Tuning a two-helix minibinder against a Leptospira receiver domain

The starting design is a 64-residue minibinder that lays two helices against a response regulator receiver domain protein from Leptospira.

Target sequence: MIPNPVRAVIIDDSLLVRNIISDQIQKDSKIHVVATGKTGMDCIDLAQKMNPDVIILDVEMPVMDGLTALHELQKKKLGIPVIMLSVLTQNGAEATFKALEYGAIDFVPKPSSVFQFDPEEIGNILKSKILAYFESKIQIPSQNLLKRPRLIQRFRLDRI

Starting design: MTKEEREKEFRRKLLGPLRERFRKRMREVKEAGLEGKLEAVALEDLQELVEEYRAALAEFRASQ

The predicted pose of the binder on its target:
């Protein structure tokens, strides 16, 4: 069953980012932000206390960073899907690959400059990824789903 | 091996080559003198690599 609403926790050390994302993803009432935090320790604590359906997790934070928090969540086997907020630098991309290795389900780019921050765009991307994740978990017996389109053209990695 | 352990190993095997392709692309952009385009290229390439990763992982999970 798709949660209604989807209960989300947002972890980012920027008050501006926490407020923007909270405001944007709640606009259509399909997602509810049940808590926010600003450190990796908050992430672990809120994951256990709030039992959210999804965590939106920034990488760079004081006290405990997002990768460490994600790794701890995996050790605890809480089973909560995590979407990373990643800046578009080479270091941010490296962190994204590591997060996927630790079991994160996806990422959303965070602009490297505040002047490039588009609240509505980031909110829409996040809503889409969260809802698509829960829609993909609703399985009808495979014979009823045999007609899904092939994605072969999307598997190419030869664009370099 | 448990299902969890098999999946973790599959993720590592899949992500290693994808990360190296990303790194190679970033080096090529830098060597071409196109540092001003690094963020745009990184976004486009990372999104595609992550989509390939997610599709392969979904197929792996369906086979278990």
């Amino acid at each position: 069953m798709i949660p209604n609403p989807v209960r989300a926790v947002i972890i980012d050390d920027s008050l501006l980012v926490r407020n923007i994302i909270s405001d944007q993803i709640q606009k259509d009432s399909k997602i509810h932000v049940v808590a926010t935090g600003k450190t990796g320790m908050d992430c672990i604590d809120l994951a256990q206390k709030m039992n959210p359906d999804v965590i939106i997790l920034d990488v760079e934070m004081p006290v405990m960073d997002g990768l460490t928090a994600l790794h701890e969540l995996q050790k605890k086997k809480l089973g909560i899907p995590v979407i990373m907020l990643s800046v578009l630098t080479q270091n941010g991309a490296e962190a994204t690959f590591k997060a996927l290795e630790y079991g994160a389900i996806d990422f959303v780019p965070k602009p490297s400059s505040v002047f490039q921050f588009d609240p509505e765009e980031i909110g829409n991307i996040l809503k889409s990824k969260i809802l698509a994740y829960f829609e993909s978990k609703i399985q009808i017996p495979s014979q009823n789903l045999l007609k899904r389109p092939r994605l072969i053209q999307r598997f190419r990695l030869d664009r370099i | 091996m448990t299902k969890e352990e098999r999946e973790k190993e599959f993720r590592r095997k899949l992500l290693g080559p994808l990360r190296e392709r990303f790194r190679k692309r970033m080096r090529e952009v830098k060597e071409a003198g196109l540092e001003g385009k690094l963020e745009a290229v990184a976004l486009e390439d990372l999104q595609e690599l992550v989509e390939e990763y997610r599709a392969a992982l979904a197929e792996f999970r369906a086979s278990q």

Binder Leu15, Phe22, Leu46 and Val50 cover a largely hydrophobic patch around target Ala93, Phe97, Leu100 and Phe107. Nearby, binder Arg12, Arg23 and Arg54 form salt bridges with target Glu101, Glu94 and Asp106, respectively. All structures and binding outcomes here are computed, and none has been measured. Each trial applies several binder edits to the running best, initially the starting design.

1. Is Thr2→Ser + Arg19→Ala + Lys30→Arg + Arg54→Lys a help, a hindrance, or neither? Result: A predicted help, giving a new running best. The pose shifts, and binder Lys54 keeps the salt bridge to target Asp106 while giving up arginine's hydrogen bond to the target Ile105 backbone. Binder positions 19 and 30 still touch target Phe97 and Gln90, respectively, and binder Arg23 settles against target Glu94. No single edit can take the credit.

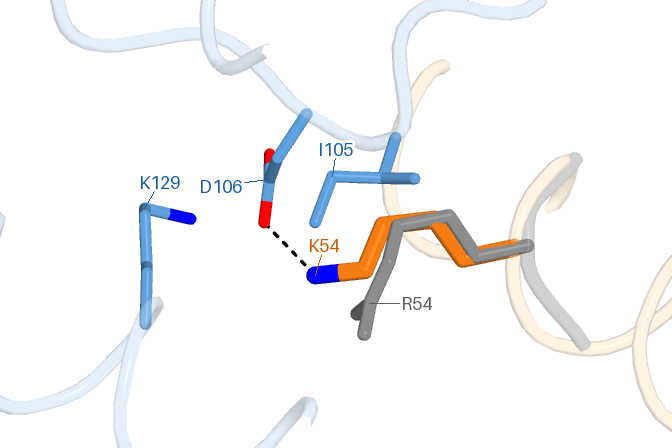
Arg54→Lys, with the old side chain in gray, the new one in orange, and target Ile105, Asp106 and Lys129 in blue. In every panel, a dashed line is a polar contact in that particular model; some don't hold up in repeat predictions, and the text doesn't count them.

2. Does Lys8→Ala + Ala19→Glu + Lys54→Arg push affinity up or down? Result: Sharply down, in the prediction, so the edits are dropped. Binder Arg54 regains the target Ile105 backbone, but in a shifted pose without the salt bridge to target Asp106. Binder Glu19 also brings negative charge toward a helix bearing target Glu94 and Glu101, which may explain why packing against both is lost.

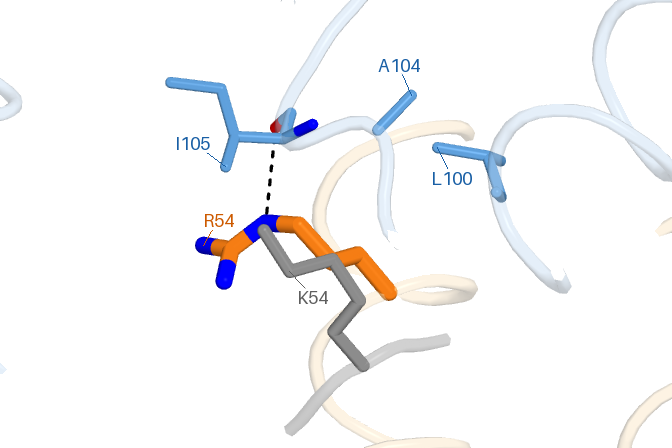
Lys54→Arg near target Leu100, Ala104 and Ile105, with the old binder laid onto the new pose.

3. What's the binding verdict on Lys3→Pro + Leu49→Asp + Tyr53→Phe? Result: Favorable, with stronger predicted binding, and all three carry forward. Binder Phe53 still rests on target Leu100, suggesting that tyrosine's hydrogen bond to that backbone is dispensable. Binder Asp49 retains contact with target Phe97, now joined by binder Leu18. Binder Arg11 trades a backbone hydrogen bond at target Glu101 for one at target Ala104.

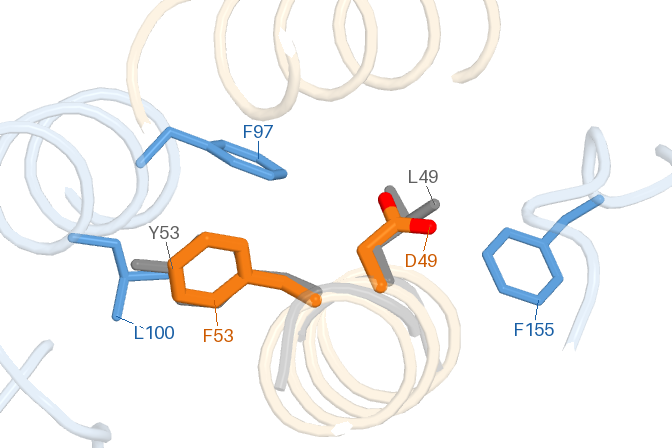
Leu49→Asp + Tyr53→Phe near target Phe97, Leu100 and Phe155, with the old binder laid onto the new pose.

4. With Arg6→Lys + Pro17→Val + Ala55→Arg, does the binder hold on any differently? Result: Yes, its predicted hold is far weaker, and the running best stands. The variant cannot be placed reliably. None of the replaced residues steadily touches the target, so contacts don't explain the loss. Removing a mid-helix proline might change the binder's shape.

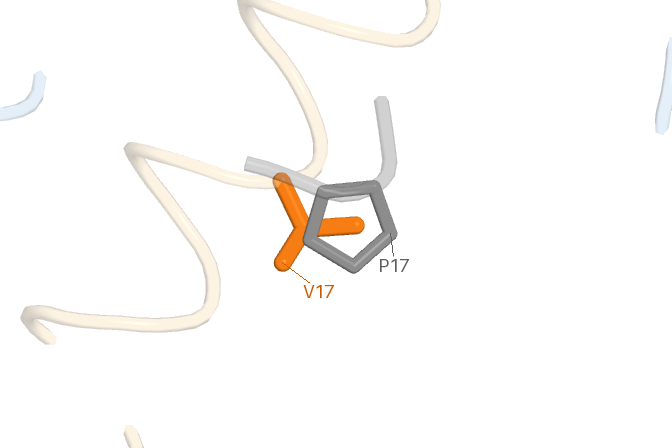
Pro17→Val, with the variant laid onto the earlier design's pose.

5. Would Lys13→Glu + Gln47→Ile bind better or worse than the running best? Result: Far worse, as modelled, so neither edit stays. Binder Gln47 lies against target Phe107 beforehand, while binder Lys13 has no lasting partner. Branched isoleucine may fit poorly beside that ring, but without a dependable pose this is only a guess.

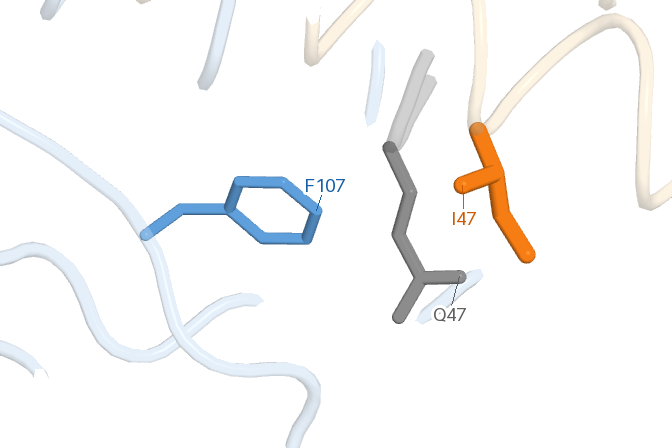
Gln47→Ile beside target Phe107, with the variant laid onto the earlier pose.

6. Does the binder bind better with Arg11→Gly + Glu39→Ala? Result: No, it is predicted to be much worse and is set aside. No convincing pose emerges. Glycine removes the side chain that hydrogen-bonds to the backbone of target Leu100 and Ala104, and it also tends to destabilize helices. Binder Glu39 only grazes target Leu88 beforehand, making the arginine the likelier loss.

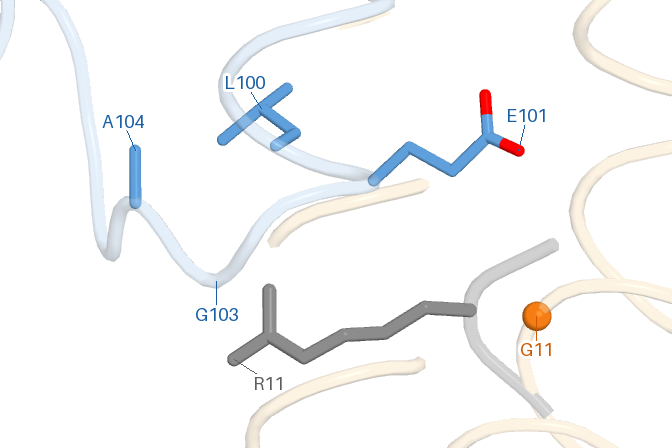
Arg11→Gly on the earlier pose, near target Leu100, Glu101, Gly103 and Ala104.

7. Is Leu14→Thr + Val29→Ala + Glu44→Ala a help, a hindrance, or neither? Result: Neither, really, in the prediction, and the running best stays. Shortening binder Val29 removes its contact with target Leu157, while binder Arg11 gains packing against target Glu101. The other two edited positions make no consistent contact before or after.

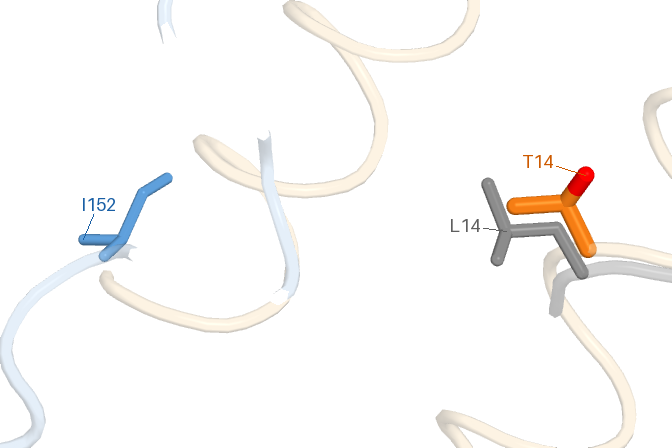
Leu14→Thr, shown with target Ile152.

8. Does Glu44→Ala + Ala56→Lys push affinity up or down? Result: Up, as computed, and both edits are kept. Binder Ala44 now brushes target Phe155, and binder Val41 packs against the same residue. A small nonpolar side chain may suit this aromatic neighbor better than glutamate does. However, Glu44→Ala also appears in the neutral trial 7, and binder Lys56 could help without steadily touching the target.

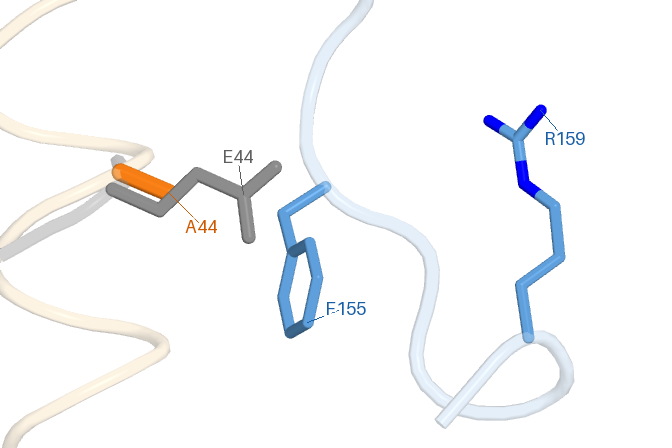
Glu44→Ala, shown with target Phe155 and Arg159.

9. What's the binding verdict on Arg6→Lys + Val29→Ala + Gln47→Ile? Result: Unfavorable, with weaker predicted binding, so the edits are discarded. Binder position 47 leaves target Phe107 for target Ile152, and binder position 29 again loses target Leu157. A new salt bridge from binder Glu48 to target Arg156 apparently fails to compensate. Together with trial 5, this hints that glutamine suits position 47 better.

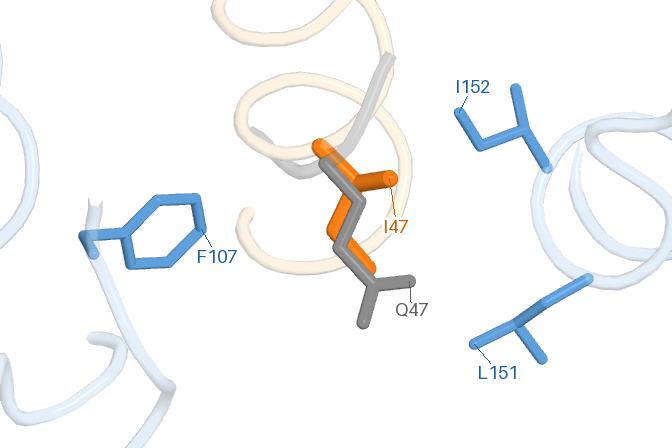
Gln47→Ile among target Phe107, Leu151 and Ile152.

10. If we swap in Arg30→Thr + Glu48→Asp + Phe53→Tyr + Lys54→Arg, does the hold change? Result: Yes, the modelled hold weakens greatly, and nothing is kept. In the running best, binder Arg30 hydrogen-bonds to target Gln90, and binder Glu48 lies along target Ile152, Gln153 and Arg154. Shorter side chains may not reach, though the variant's placement is too uncertain to tell. As in trial 2, restoring binder Arg54 accompanies a loss.

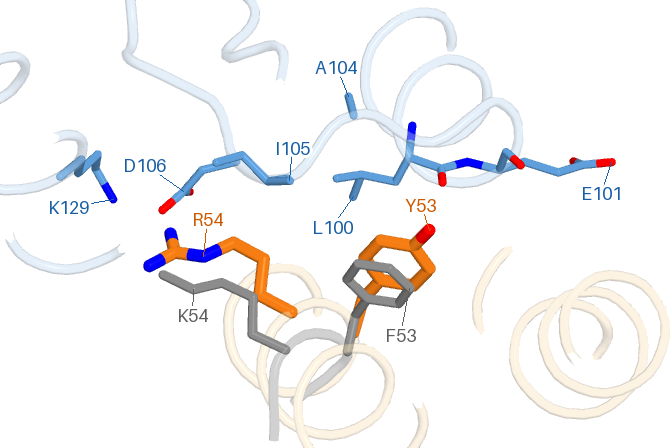
Lys54→Arg + Phe53→Tyr on the earlier pose, with target residues including Leu100, Ile105 and Asp106.

11. Would Ala19→Tyr + Phe22→Leu + Ala62→Val bind better or worse than the running best? Result: Far worse by prediction, so it is rejected. Binder Ala19 and Phe22 both meet target Phe97 beforehand, the latter also covering target Ala93. Enlarging one and shrinking the other plausibly spoils that fit, but there is no trustworthy pose to confirm it.

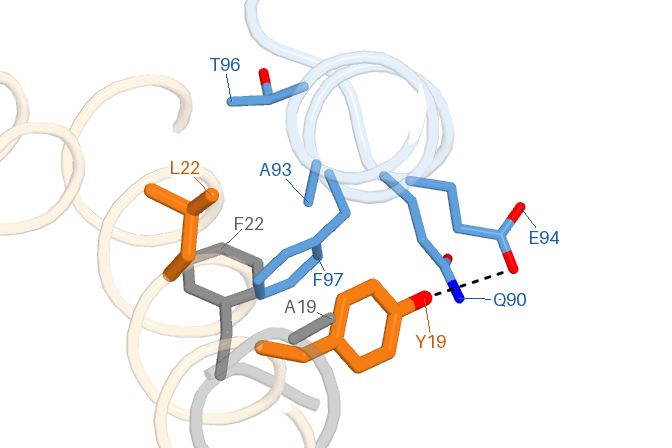
Phe22→Leu + Ala19→Tyr, with target residues including Ala93, Glu94 and Phe97.

12. Does the binder bind better with Arg11→Ile + Glu52→Phe? Result: No, computed binding is much worse, and the running best remains. The pose moves, and binder Ile11 only skims target Leu100 and Glu101, its side chain unable to donate arginine's hydrogen bonds. Binder Phe52 finds no steady partner, where glutamate had brushed target Leu151. This echoes trial 6 in pointing to binder Arg11 as an anchor.

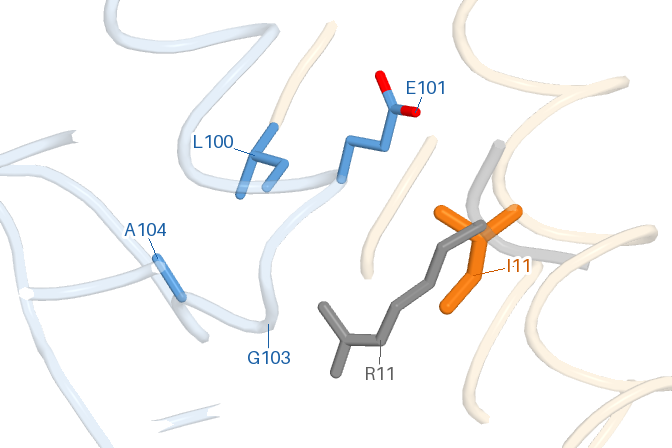
Arg11→Ile beside target Leu100, Glu101, Gly103 and Ala104.

13. Is Val41→Ile + Asp45→Ile + Leu46→Phe a help, a hindrance, or neither? Result: A large predicted hindrance, and it is not adopted. Replacing binder Asp45 removes a salt bridge to target Arg154 and a hydrogen bond to the backbone of target Phe155, a residue that binder position 41 also releases. Binder Phe46 keeps leucine's partners, including target Phe97 and Phe107, though its bulk may contribute to the shift in pose.

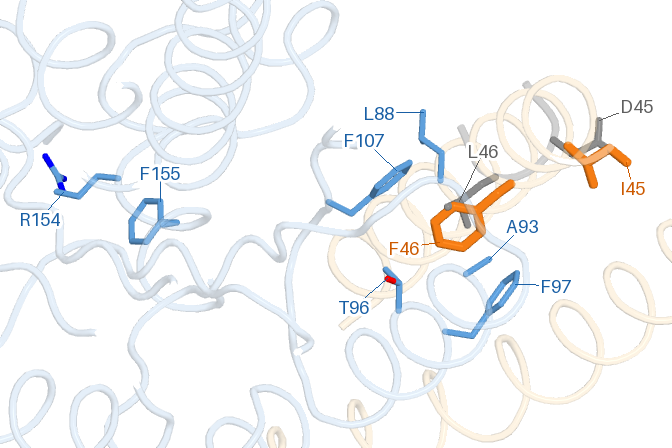
Leu46→Phe + Asp45→Ile, with target residues including Phe97, Phe107, Arg154 and Phe155.

14. Does Arg25→Tyr + Glu39→Asp + Glu48→Asn push affinity up or down? Result: Steeply down, as modelled, so the edits are dropped. Binder positions 25 and 48 lose their hydrogen bonds to the backbone of target Phe155 and Arg154, respectively, and the shorter binder Asp39 scarcely reaches target Leu88. In the altered pose, binder Tyr25 meets target Ile152 and Arg156, and binder Asn48 bonds to target Arg148, seemingly a poor exchange.

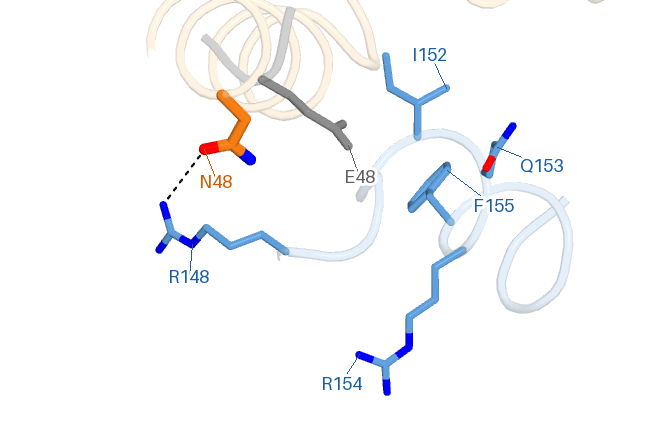
Glu48→Asn, with target residues including Arg148, Ile152 and Arg154.

15. What's the binding verdict on Arg12→His + Glu48→Ile + Glu51→Trp? Result: Indifferent, with no real predicted change, so the running best stands. Binder His12 keeps contact with target Glu101 and adds a hydrogen bond. Binder Ile48 preserves the packing along target Ile152 to Arg154 but loses the backbone bond. Tryptophan removes a negative charge near target Asp106 and spreads over target Leu146 to Pro149. Gains and losses may simply cancel.

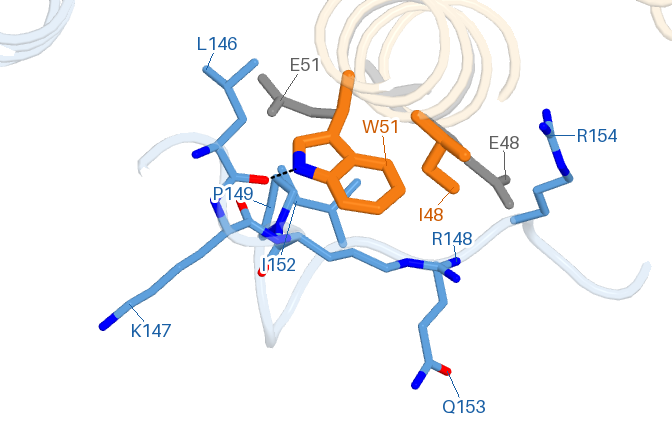
Glu48→Ile + Glu51→Trp beside target Leu146 to Pro149 and Ile152 to Arg154.

16. With Phe22→Asn + Phe53→Tyr + Ala55→Ser, does the binder hold on any differently? Result: Yes, it is expected to hold far less well and is not kept. Binder Asn22 still touches target Phe97 but loses target Ala93, and a small polar amide probably covers this patch poorly. Binder Tyr53 regains its hydrogen bond to the target Leu100 backbone while binder Arg11 loses its own, suggesting that the two compete.

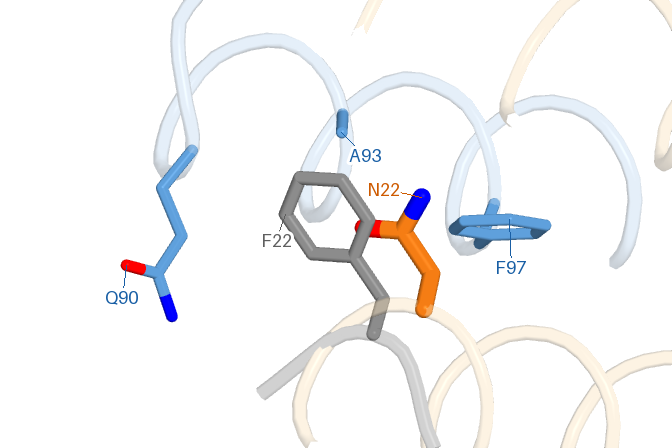
Phe22→Asn beside target Gln90, Ala93 and Phe97.

The overall best is the design from trial 8, which carries the edits of trials 1, 3 and 8. Its interface is confidently modelled, and its predicted binding is far better than the starting design's.

Final design: MSPEEREKEFRRKLLGPLAERFRKRMREVREAGLEGKLEAVALADLQEDVEEFKAKLAEFRASQ

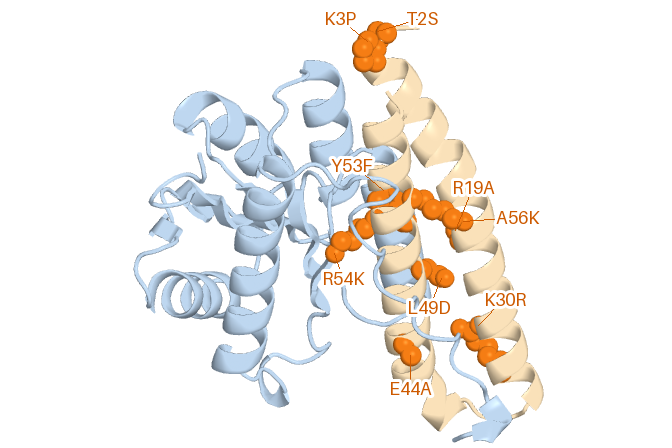
The final complex, with the target in pale blue, the binder in pale orange, and side chains that differ from the start as orange spheres.

What does this target want from a binder? Since edits always come in groups, preferences at single positions remain inferences. The predictions favor a hydrophobic center, with binder Leu15, Phe22, Leu46, Val50 and Phe53 covering target Ala93, Phe97, Leu100 and Phe107. Beside it, they favor a small side chain at binder position 19 and glutamine at 47.

Around that center, they favor binder Arg11 for bonding to the target backbone, binder Lys54 opposite target Asp106, and binder Asp45 opposite target Arg154. Modest nonpolar side chains at binder positions 41 and 44 appear to suit target Phe155. At binder position 48, packing along target Ile152 to Arg154 may matter more than charge, since the variant with isoleucine holds level.

The predictions disfavor variants that remove binder Arg11 or Asp45, shrink Phe22, enlarge Ala19 or Leu46, put aspartate or asparagine at 48, or restore Tyr53 or Arg54. They also favor caution away from the interface, where edits to residues with no steady target contact can still cost a great deal of predicted binding.